# Changes to a minibinder against a phage tail completion protein

The starting design was an 89-residue helical minibinder that laid its second and third helices against the tail completion protein of an uncultured Caudovirales phage. Every structure and outcome here was computed, and none was measured.

Target: MEKTLNQLRKEFELIATEHRQINSFFFGEFLDAVSRDAVTYPMMVVSLQPSQIGDFNVGINAIITICDKYNQSDYDQINEIHSDCLSICKDIHTTFKQWRFEEFLDIEGTIATTPFINRSQDVTAGWTMELAVNIFDTENWCNIPFDNYDFKNN

Starting design: SAIKRYLRRKLKELEALEDLPDEERERRAKDIMREVLRSLLEMYENAESDSEDYEAFKNFKILWKAAAENANDKNLLEKIVKKMREVVQ

Predicted structure:
Amino acid sequence: MEKTLNQLRKEFELIATEHRQINSFFFGEFLDAVSRDAVTYPMMVVSLQPSQIGDFNVGINAIITICDKYNQSDYDQINEIHSDCLSICKDIHTTFKQWRFEEFLDIEGTIATTPFINRSQDVTAGWTMELAVNIFDTENWCNIPFDNYDFKNN
Amino acid sequence: SAIKRYLRRKLKELEALEDLPDEERERRAKDIMREVLRSLLEMYENAESDSEDYEAFKNFKILWKAAAENANDKNLLEKIVKKMREVVQ
């Protein structure tokens, strides 16, 4: 069974749907995520990065952002957000280690995470996770949907 | 196990490539590894027991990682043969 980028997106969305502390999900750029109407928080945003196609795999690089809004007059709220969002990041990492969840994917055991505070635009804080996912590629010539039968058989 | 017997046969096929010219050797090594990885995945999908399921998937992940990490390495065959020997012990 061949995994697609849409199936990977659905796996990320499933994590967000099932985690009781994640209230919304967006697959795309962070700025697009926060500029939507009626966004609920904490939010999980998955953003694609430059990626690679190899002989045995498609290597997908992504950034997962777990973020929440804060009140600019309450810096204690930022500390609580950082603590909560890091816990969510740890839960996501634990979930990635489940081979059945991503049975055709290989995810590195250590994931870099970075805290952030946005002060001048969206007034959000949280953590990013740098993720490298490998999707097994069968390289099966026979599955390529070329128009010309003779092209495949010659 | 049936999986180890299969992998031992494929290991012999890989070892037989050692004397070929570099370009042909690496191309054939990749072809054999593609076949092995497809076969292990098929065995995993069709496994009738938890132990067969686990063994097929474990060997698939180990060998897939070795192949993918070394795909652009001039010494691909050597590294794959080493990993395959470890797996079939």

Binder M33, L37, L41, F60, W64 and A67 gathered around two target phenylalanines, F56 in a loop and F136 in a strand. Beside them, binder K30 and R34 formed salt bridges with target D55, and R34 also paired with target E139. Each candidate was built on, and compared with, the best design so far, called the working design.

## R38T and F60K

Binder R38, on helix 2, had hydrogen-bonded to the backbone of target T138, while F60, on helix 3, rested against target F136. Threonine and lysine in their places brought a large predicted loss, with no reliable pose, and were dropped. A charge beside the target's ring was probably costly, though the shorter side chain at 38 may also have mattered.

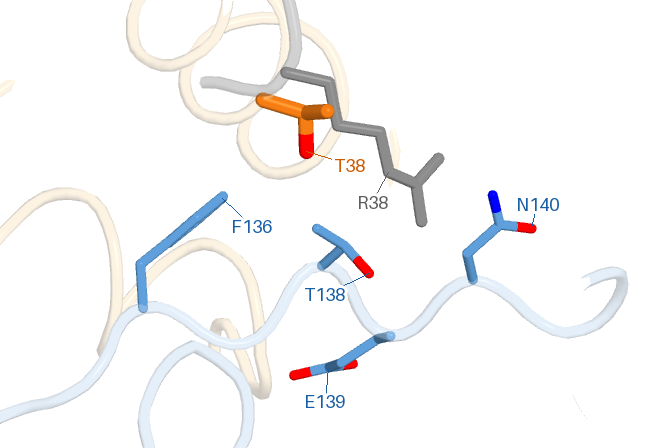
R38T overlaid on the earlier pose near target F136, T138 and E139, with the old side chain gray, the new one orange and target residues blue. The close-ups each come from a single predicted structure, whose polar contacts are dashed; the text counts only contacts that most of the models share.

## F57D and F60L

This candidate replaced two helix 3 rings: F57, which lay against target W99 and E103, and F60, which met target F136. By the model it was far less likely to bind, and it was discarded without a dependable placement. Aspartate may have repelled target E103, and leucine may have covered F136 less well.

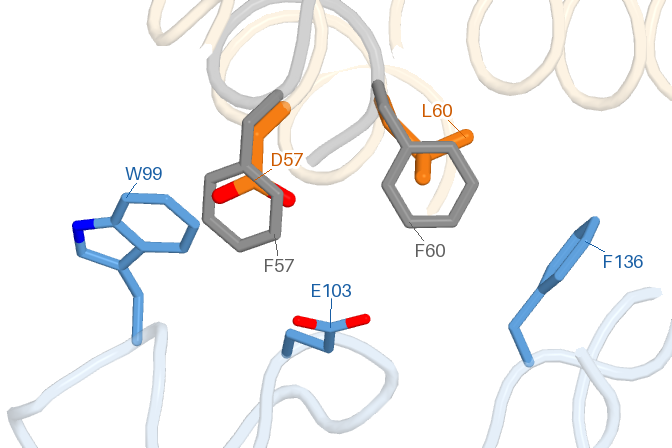
F57D and F60L overlaid on the earlier pose, with target W99, E103 and F136.

## M33W, D53N and A67I

Binder M33 and A67 touched target F56 from different helices, whereas binder D53 had no steady partner. The candidate underperformed badly in silico and was set aside. Its position was uncertain, but two larger side chains could have crowded the space that held the target's ring.

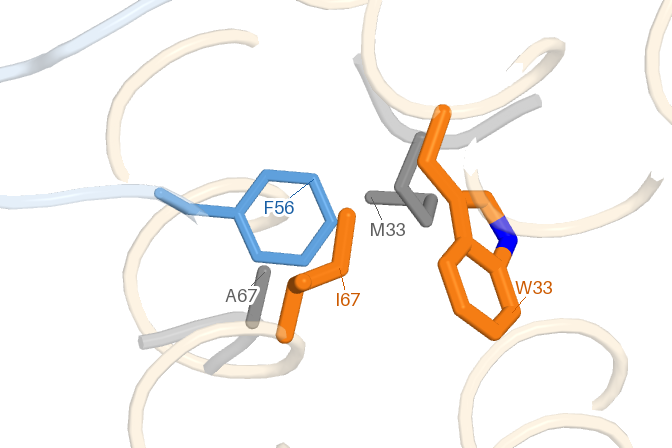
M33W and A67I beside target F56.

## A68M and A71Q

Two helix 3 alanines were lengthened. A68 had only grazed target F56 and N57, and A71 had sat against target D55 and F56. The result was a predicted gain, and this became the working design.

M68 reached target N57 and N134. Q71 lay against target G54 and F56 and hydrogen-bonded to N57 and the D55 backbone. Elsewhere, binder F57 picked up target F101, while binder R38 and Y44 lost hydrogen bonds. The longer side chains probably filled unused room along the target loop, though their separate shares were unknown.

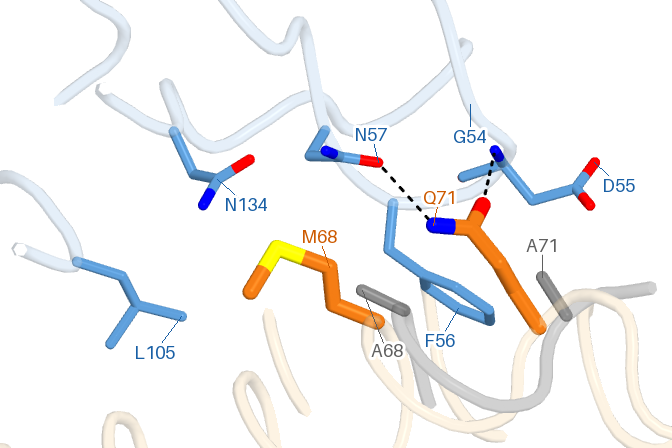
A68M and A71Q with target G54, D55, F56, N57 and N134.

## F60Y and K61L

In the working design, binder F60 contacted target F136 and binder K61 leaned on target F101. With tyrosine and leucine there, binding became much less likely by the model, and neither was kept. No trustworthy pose emerged. A buried hydroxyl, or the loss of a charge near the target's acidic residues, might have been responsible.

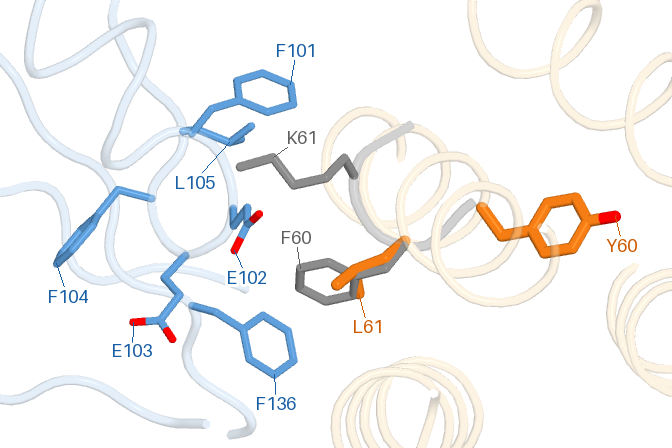
F60Y and K61L overlaid on the earlier pose, with target F101, E102 and F136.

## L37I and L41Y

On helix 2, L37 spanned target F56 and F136, and L41 touched F136. Swapping in isoleucine and tyrosine left the prediction essentially level, so the leucines stayed. Both new residues kept the same partners, which suggested some freedom in the shape of the nonpolar surface here.

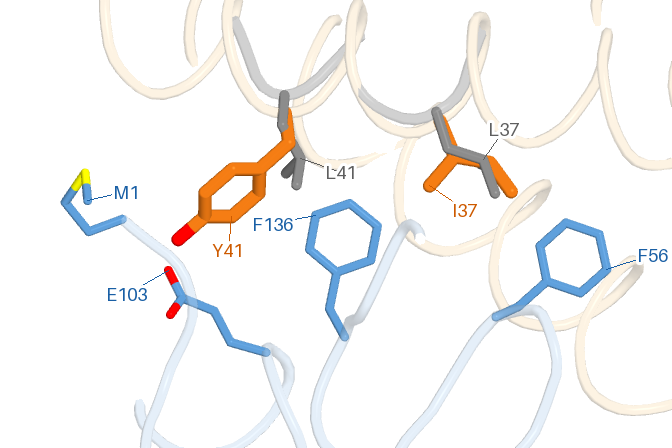
L37I and L41Y with target F56 and F136.

## M33F, L37Y and K65H

Binder M33 and L37 both bordered target F56, with L37 also meeting F136, and binder K65 formed a salt bridge with target E108. A large predicted loss followed, and the changes were abandoned. The model could not place the binder reliably. Two added rings may have overfilled the site, while mostly neutral histidine would be a poor salt-bridge partner.

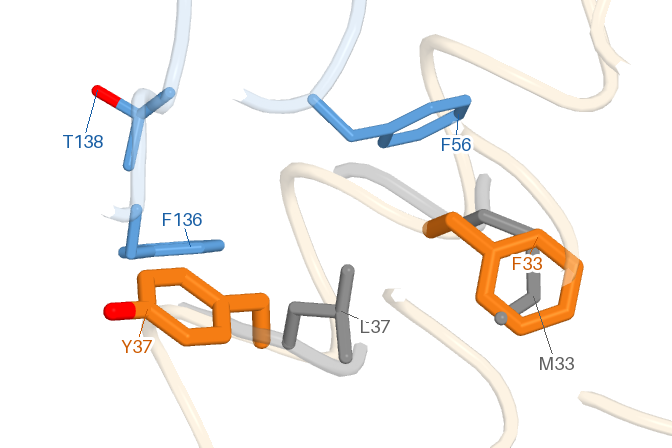
M33F and L37Y overlaid on the earlier pose, with target F56 and F136.

## K30M, K61F and A67W

Binder K30 had paired with target D55 and touched F56, binder K61 had met target F101, and binder A67 had sat against target F56. In silico this candidate fell far behind the working design, which was retained. With no settled pose, the plausible causes included a lost charge pair and a tryptophan where only a methyl group had been.

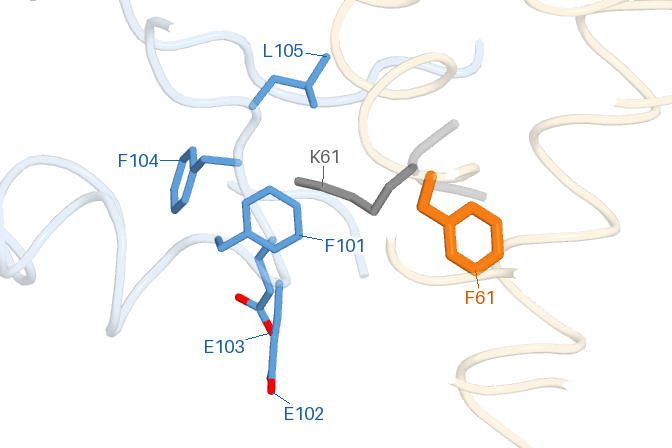
K61F overlaid on the earlier pose, with target F101 through L105.

## M33Y and M68A

Tyrosine replaced binder M33, a neighbor of target F56, and binder M68, which touched target N57 and N134, reverted to alanine. The candidate was less likely to bind, by the model, so both methionines remained.

Y33 only brushed target F56, and A68 kept target N57 but lost N134. Binder R34 also lost its salt bridge to target D55, although binder R38 regained its bond to target T138. Thinner packing at both changed sites probably contributed.

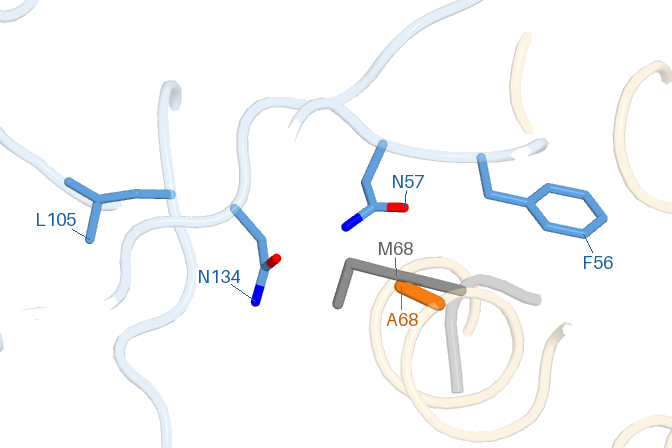
M68A with target F56, N57 and N134.

## R34D and Q71Y

Binder R34 formed salt bridges with target D55 and E139, and binder Q71 hydrogen-bonded to target N57 and the D55 backbone. Replacing them caused a steep predicted loss, left no credible pose and was not carried forward. Aspartate likely repelled the two target acids, and tyrosine may not have reproduced the amide's bonds.

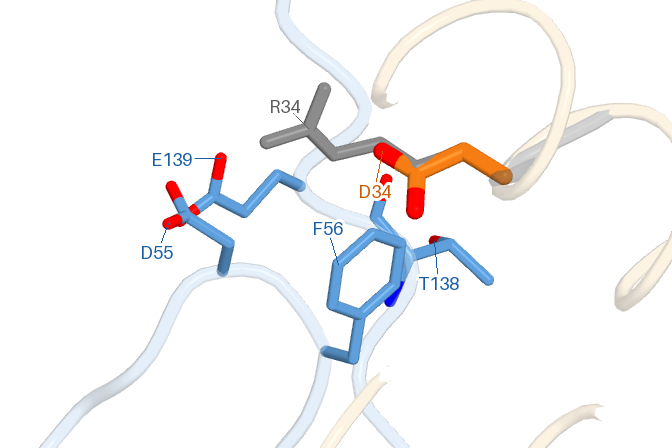
R34D overlaid on the earlier pose, with target D55 and E139.

## R34E, R38A and W64F

Besides R34, with its two salt bridges, this candidate altered binder R38, in faint contact around target T138, and binder W64. That tryptophan lay across target F104, L105, N134, I135 and F136 and hydrogen-bonded to the F56 backbone. The candidate underperformed severely in silico and was rejected, its placement unresolved. Charge reversal was one likely cause; another was phenylalanine's smaller ring, which lacks a hydrogen-bond donor.

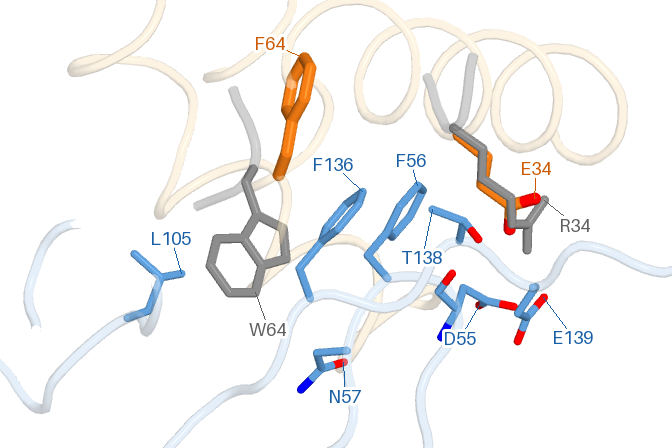
W64F and R34E overlaid on the earlier pose, with target D55, F56, F136 and E139.

## F60Q and M68L

Binder F60 had covered target F136, and binder M68 had extended to target N57 and N134. The model rated this pair much less likely to bind and gave it no firm pose, so the working design stood. Polar glutamine probably suited the target's ring poorly, and branched leucine may have fitted less easily than flexible methionine.

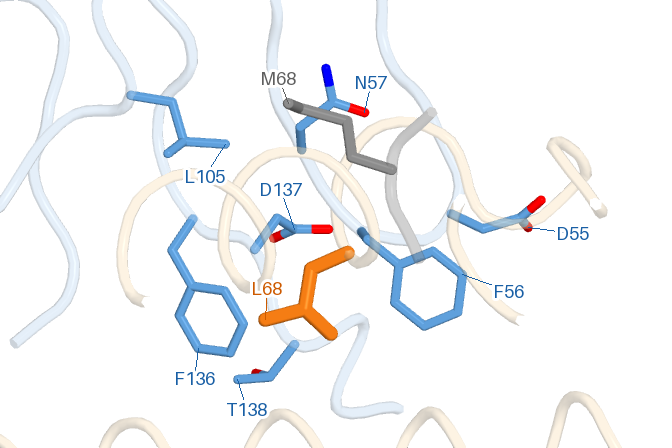
M68L overlaid on the earlier pose, with target F56, N57 and L105.

## L37V and F57W

Binder L37, between target F56 and F136, was shortened, and binder F57, against target F101 and E102, was enlarged. The predicted outcome was about the same, and neither change was adopted. V37 retained only target F136, while W57 skimmed target R100, F101 and E103. These sparser contacts did not explain the even result.

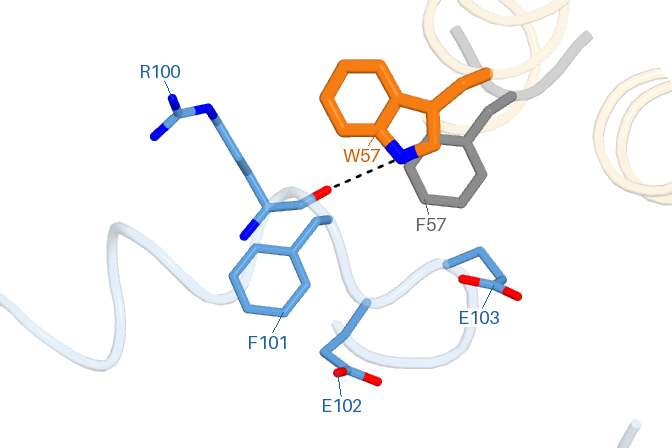
F57W with target R100, F101, E102 and E103.

## E26Q and K61I

E26 on helix 2 had no lasting target contact, while K61 on helix 3 rested on target F101. Together the changes gave a predicted loss and were left behind. The binder adopted a different pose, with I61 against target F56, D137 and T138 and Q26 still unengaged. A new hydrophobic side chain may have encouraged a competing, poorer arrangement.

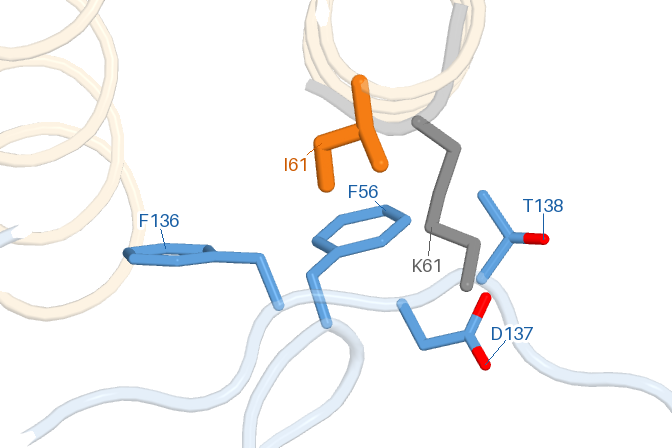
K61I with target F56, D137 and T138, the old binder overlaid on the new pose.

## W64I and K65H

Binder W64 linked the backbone of target F56 to the strands around target L105 and F136, and binder K65 paired with target E108. This candidate was far less likely to bind, by the model, and both original residues stayed. No convincing pose was found. Isoleucine offers neither the indole's breadth nor its hydrogen bond, a plausible explanation, although K65H could have shared the blame.

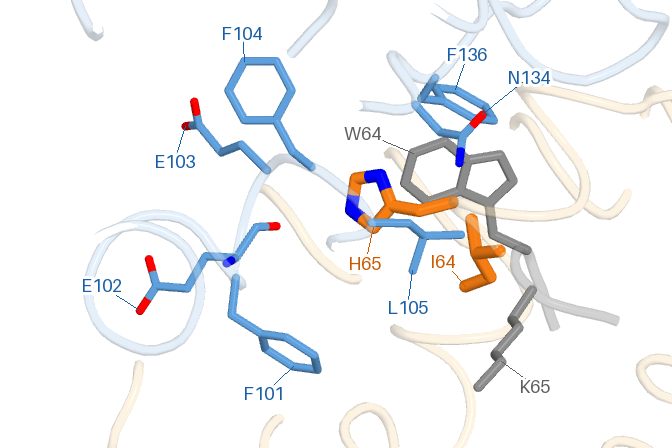
W64I and K65H overlaid on the earlier pose, with target F104, L105, N134 and F136.

## E45Q and F60W

Binder E45 had touched target M1, and binder F60 had only target F136 as a partner. The candidate outperformed the working design in silico and took its place.

W60 kept target F136 and added E103, while Q45 made no steady contact. Binder R38 and Y44 recovered hydrogen bonds to target T138 and E103, respectively, and binder F57 left target F101. A broader ring probably extended the packing, but removing a negative charge near an acidic target could also have helped.

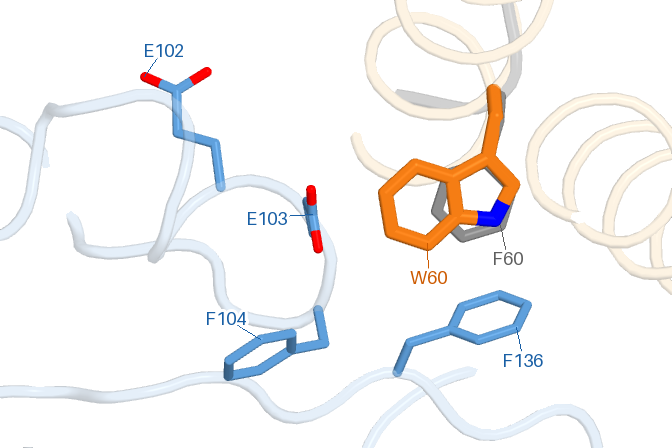
F60W with target E103, F104 and F136.

## E18A, K61A and L76F

E18 on helix 1 and L76 on helix 4 had no consistent target partners. Binder K61 by now hydrogen-bonded to the backbones of target E102 and L105 and formed a salt bridge with D106. The three changes produced a large predicted gain and entered the working design.

A61 sat against target F101, F76 reached target F56, and A18 stayed out of contact. Binder F57 and W60 both gained target F101, and W60 also gained F104, while binder Y44 and F57 let go of target E103. Alanine may have made room for the target's F101 ring as F76 further enclosed its F56. No change was tested alone.

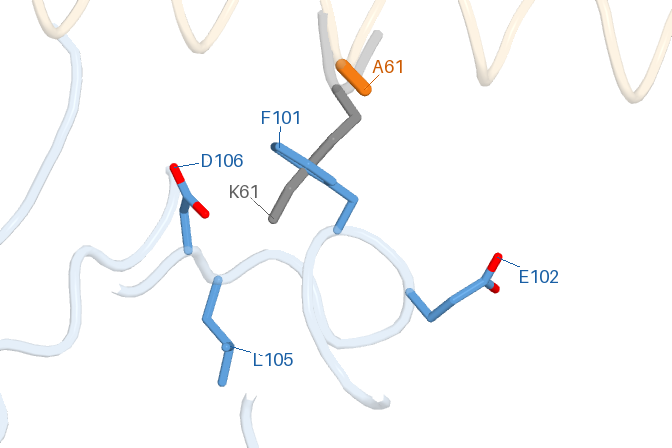
K61A with target F101, E102, L105 and D106.

## K30Q and L41P

Binder K30 held its salt bridge to target D55, and binder L41 lay against target F104 and F136. The predicted loss was large, no pose was dependable, and the changes were dropped. Proline probably disrupted helix 2, and neutral glutamine could not preserve the charge pair.

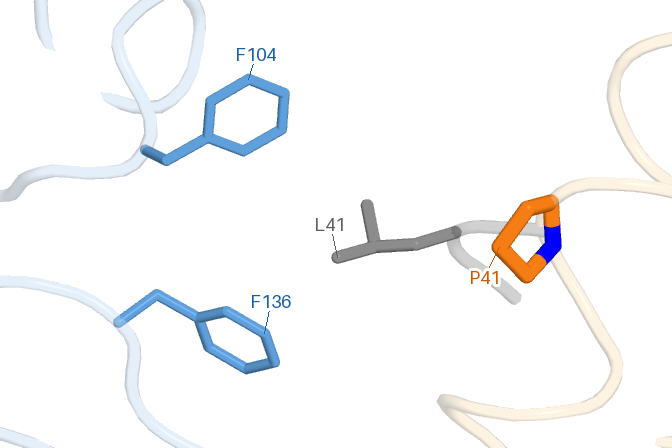
L41P overlaid on the earlier pose, with target F104 and F136.

## The final design: E18A, E45Q, F60W, K61A, A68M, A71Q and L76F

The best design carried these seven changes. By the model it was far more likely to bind than the start, and its interface was predicted with confidence.

Final design: SAIKRYLRRKLKELEALADLPDEERERRAKDIMREVLRSLLEMYQNAESDSEDYEAFKNWAILWKAAMENQNDKNFLEKIVKKMREVVQ

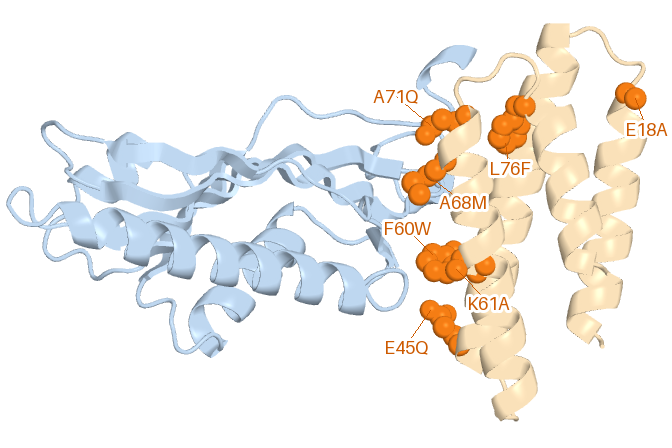
The final complex, with the target pale blue, the binder pale orange and side chains that differ from the start as orange spheres.

## What the target wanted from a binder

The predictions favored nonpolar cover for the target's phenylalanines. Binder M33, L37, A67 and F76 surrounded target F56, while binder L41, F57, W60, A61 and W64 covered the patch of target F101, F104 and F136. The preferred combination had tryptophans at binder positions 60 and 64, alanines at 61 and 67, and flexible methionines at 33 and 68. Positions 37, 41 and 57 tolerated some other hydrophobic or aromatic side chains.

At the rim, the predictions favored positive binder K30 and R34 facing target D55 and E139, with binder R38 and Q71 hydrogen-bonding to the target's loops.

Predicted losses accompanied acids at binder position 34 or 57, an uncharged residue at 30, rings at 33, bulky hydrophobic residues at 61 or 67, lysine or glutamine at 60, smaller residues at 64, and proline in helix 2. These were the patterns to avoid, with the caution that each was seen only alongside other changes.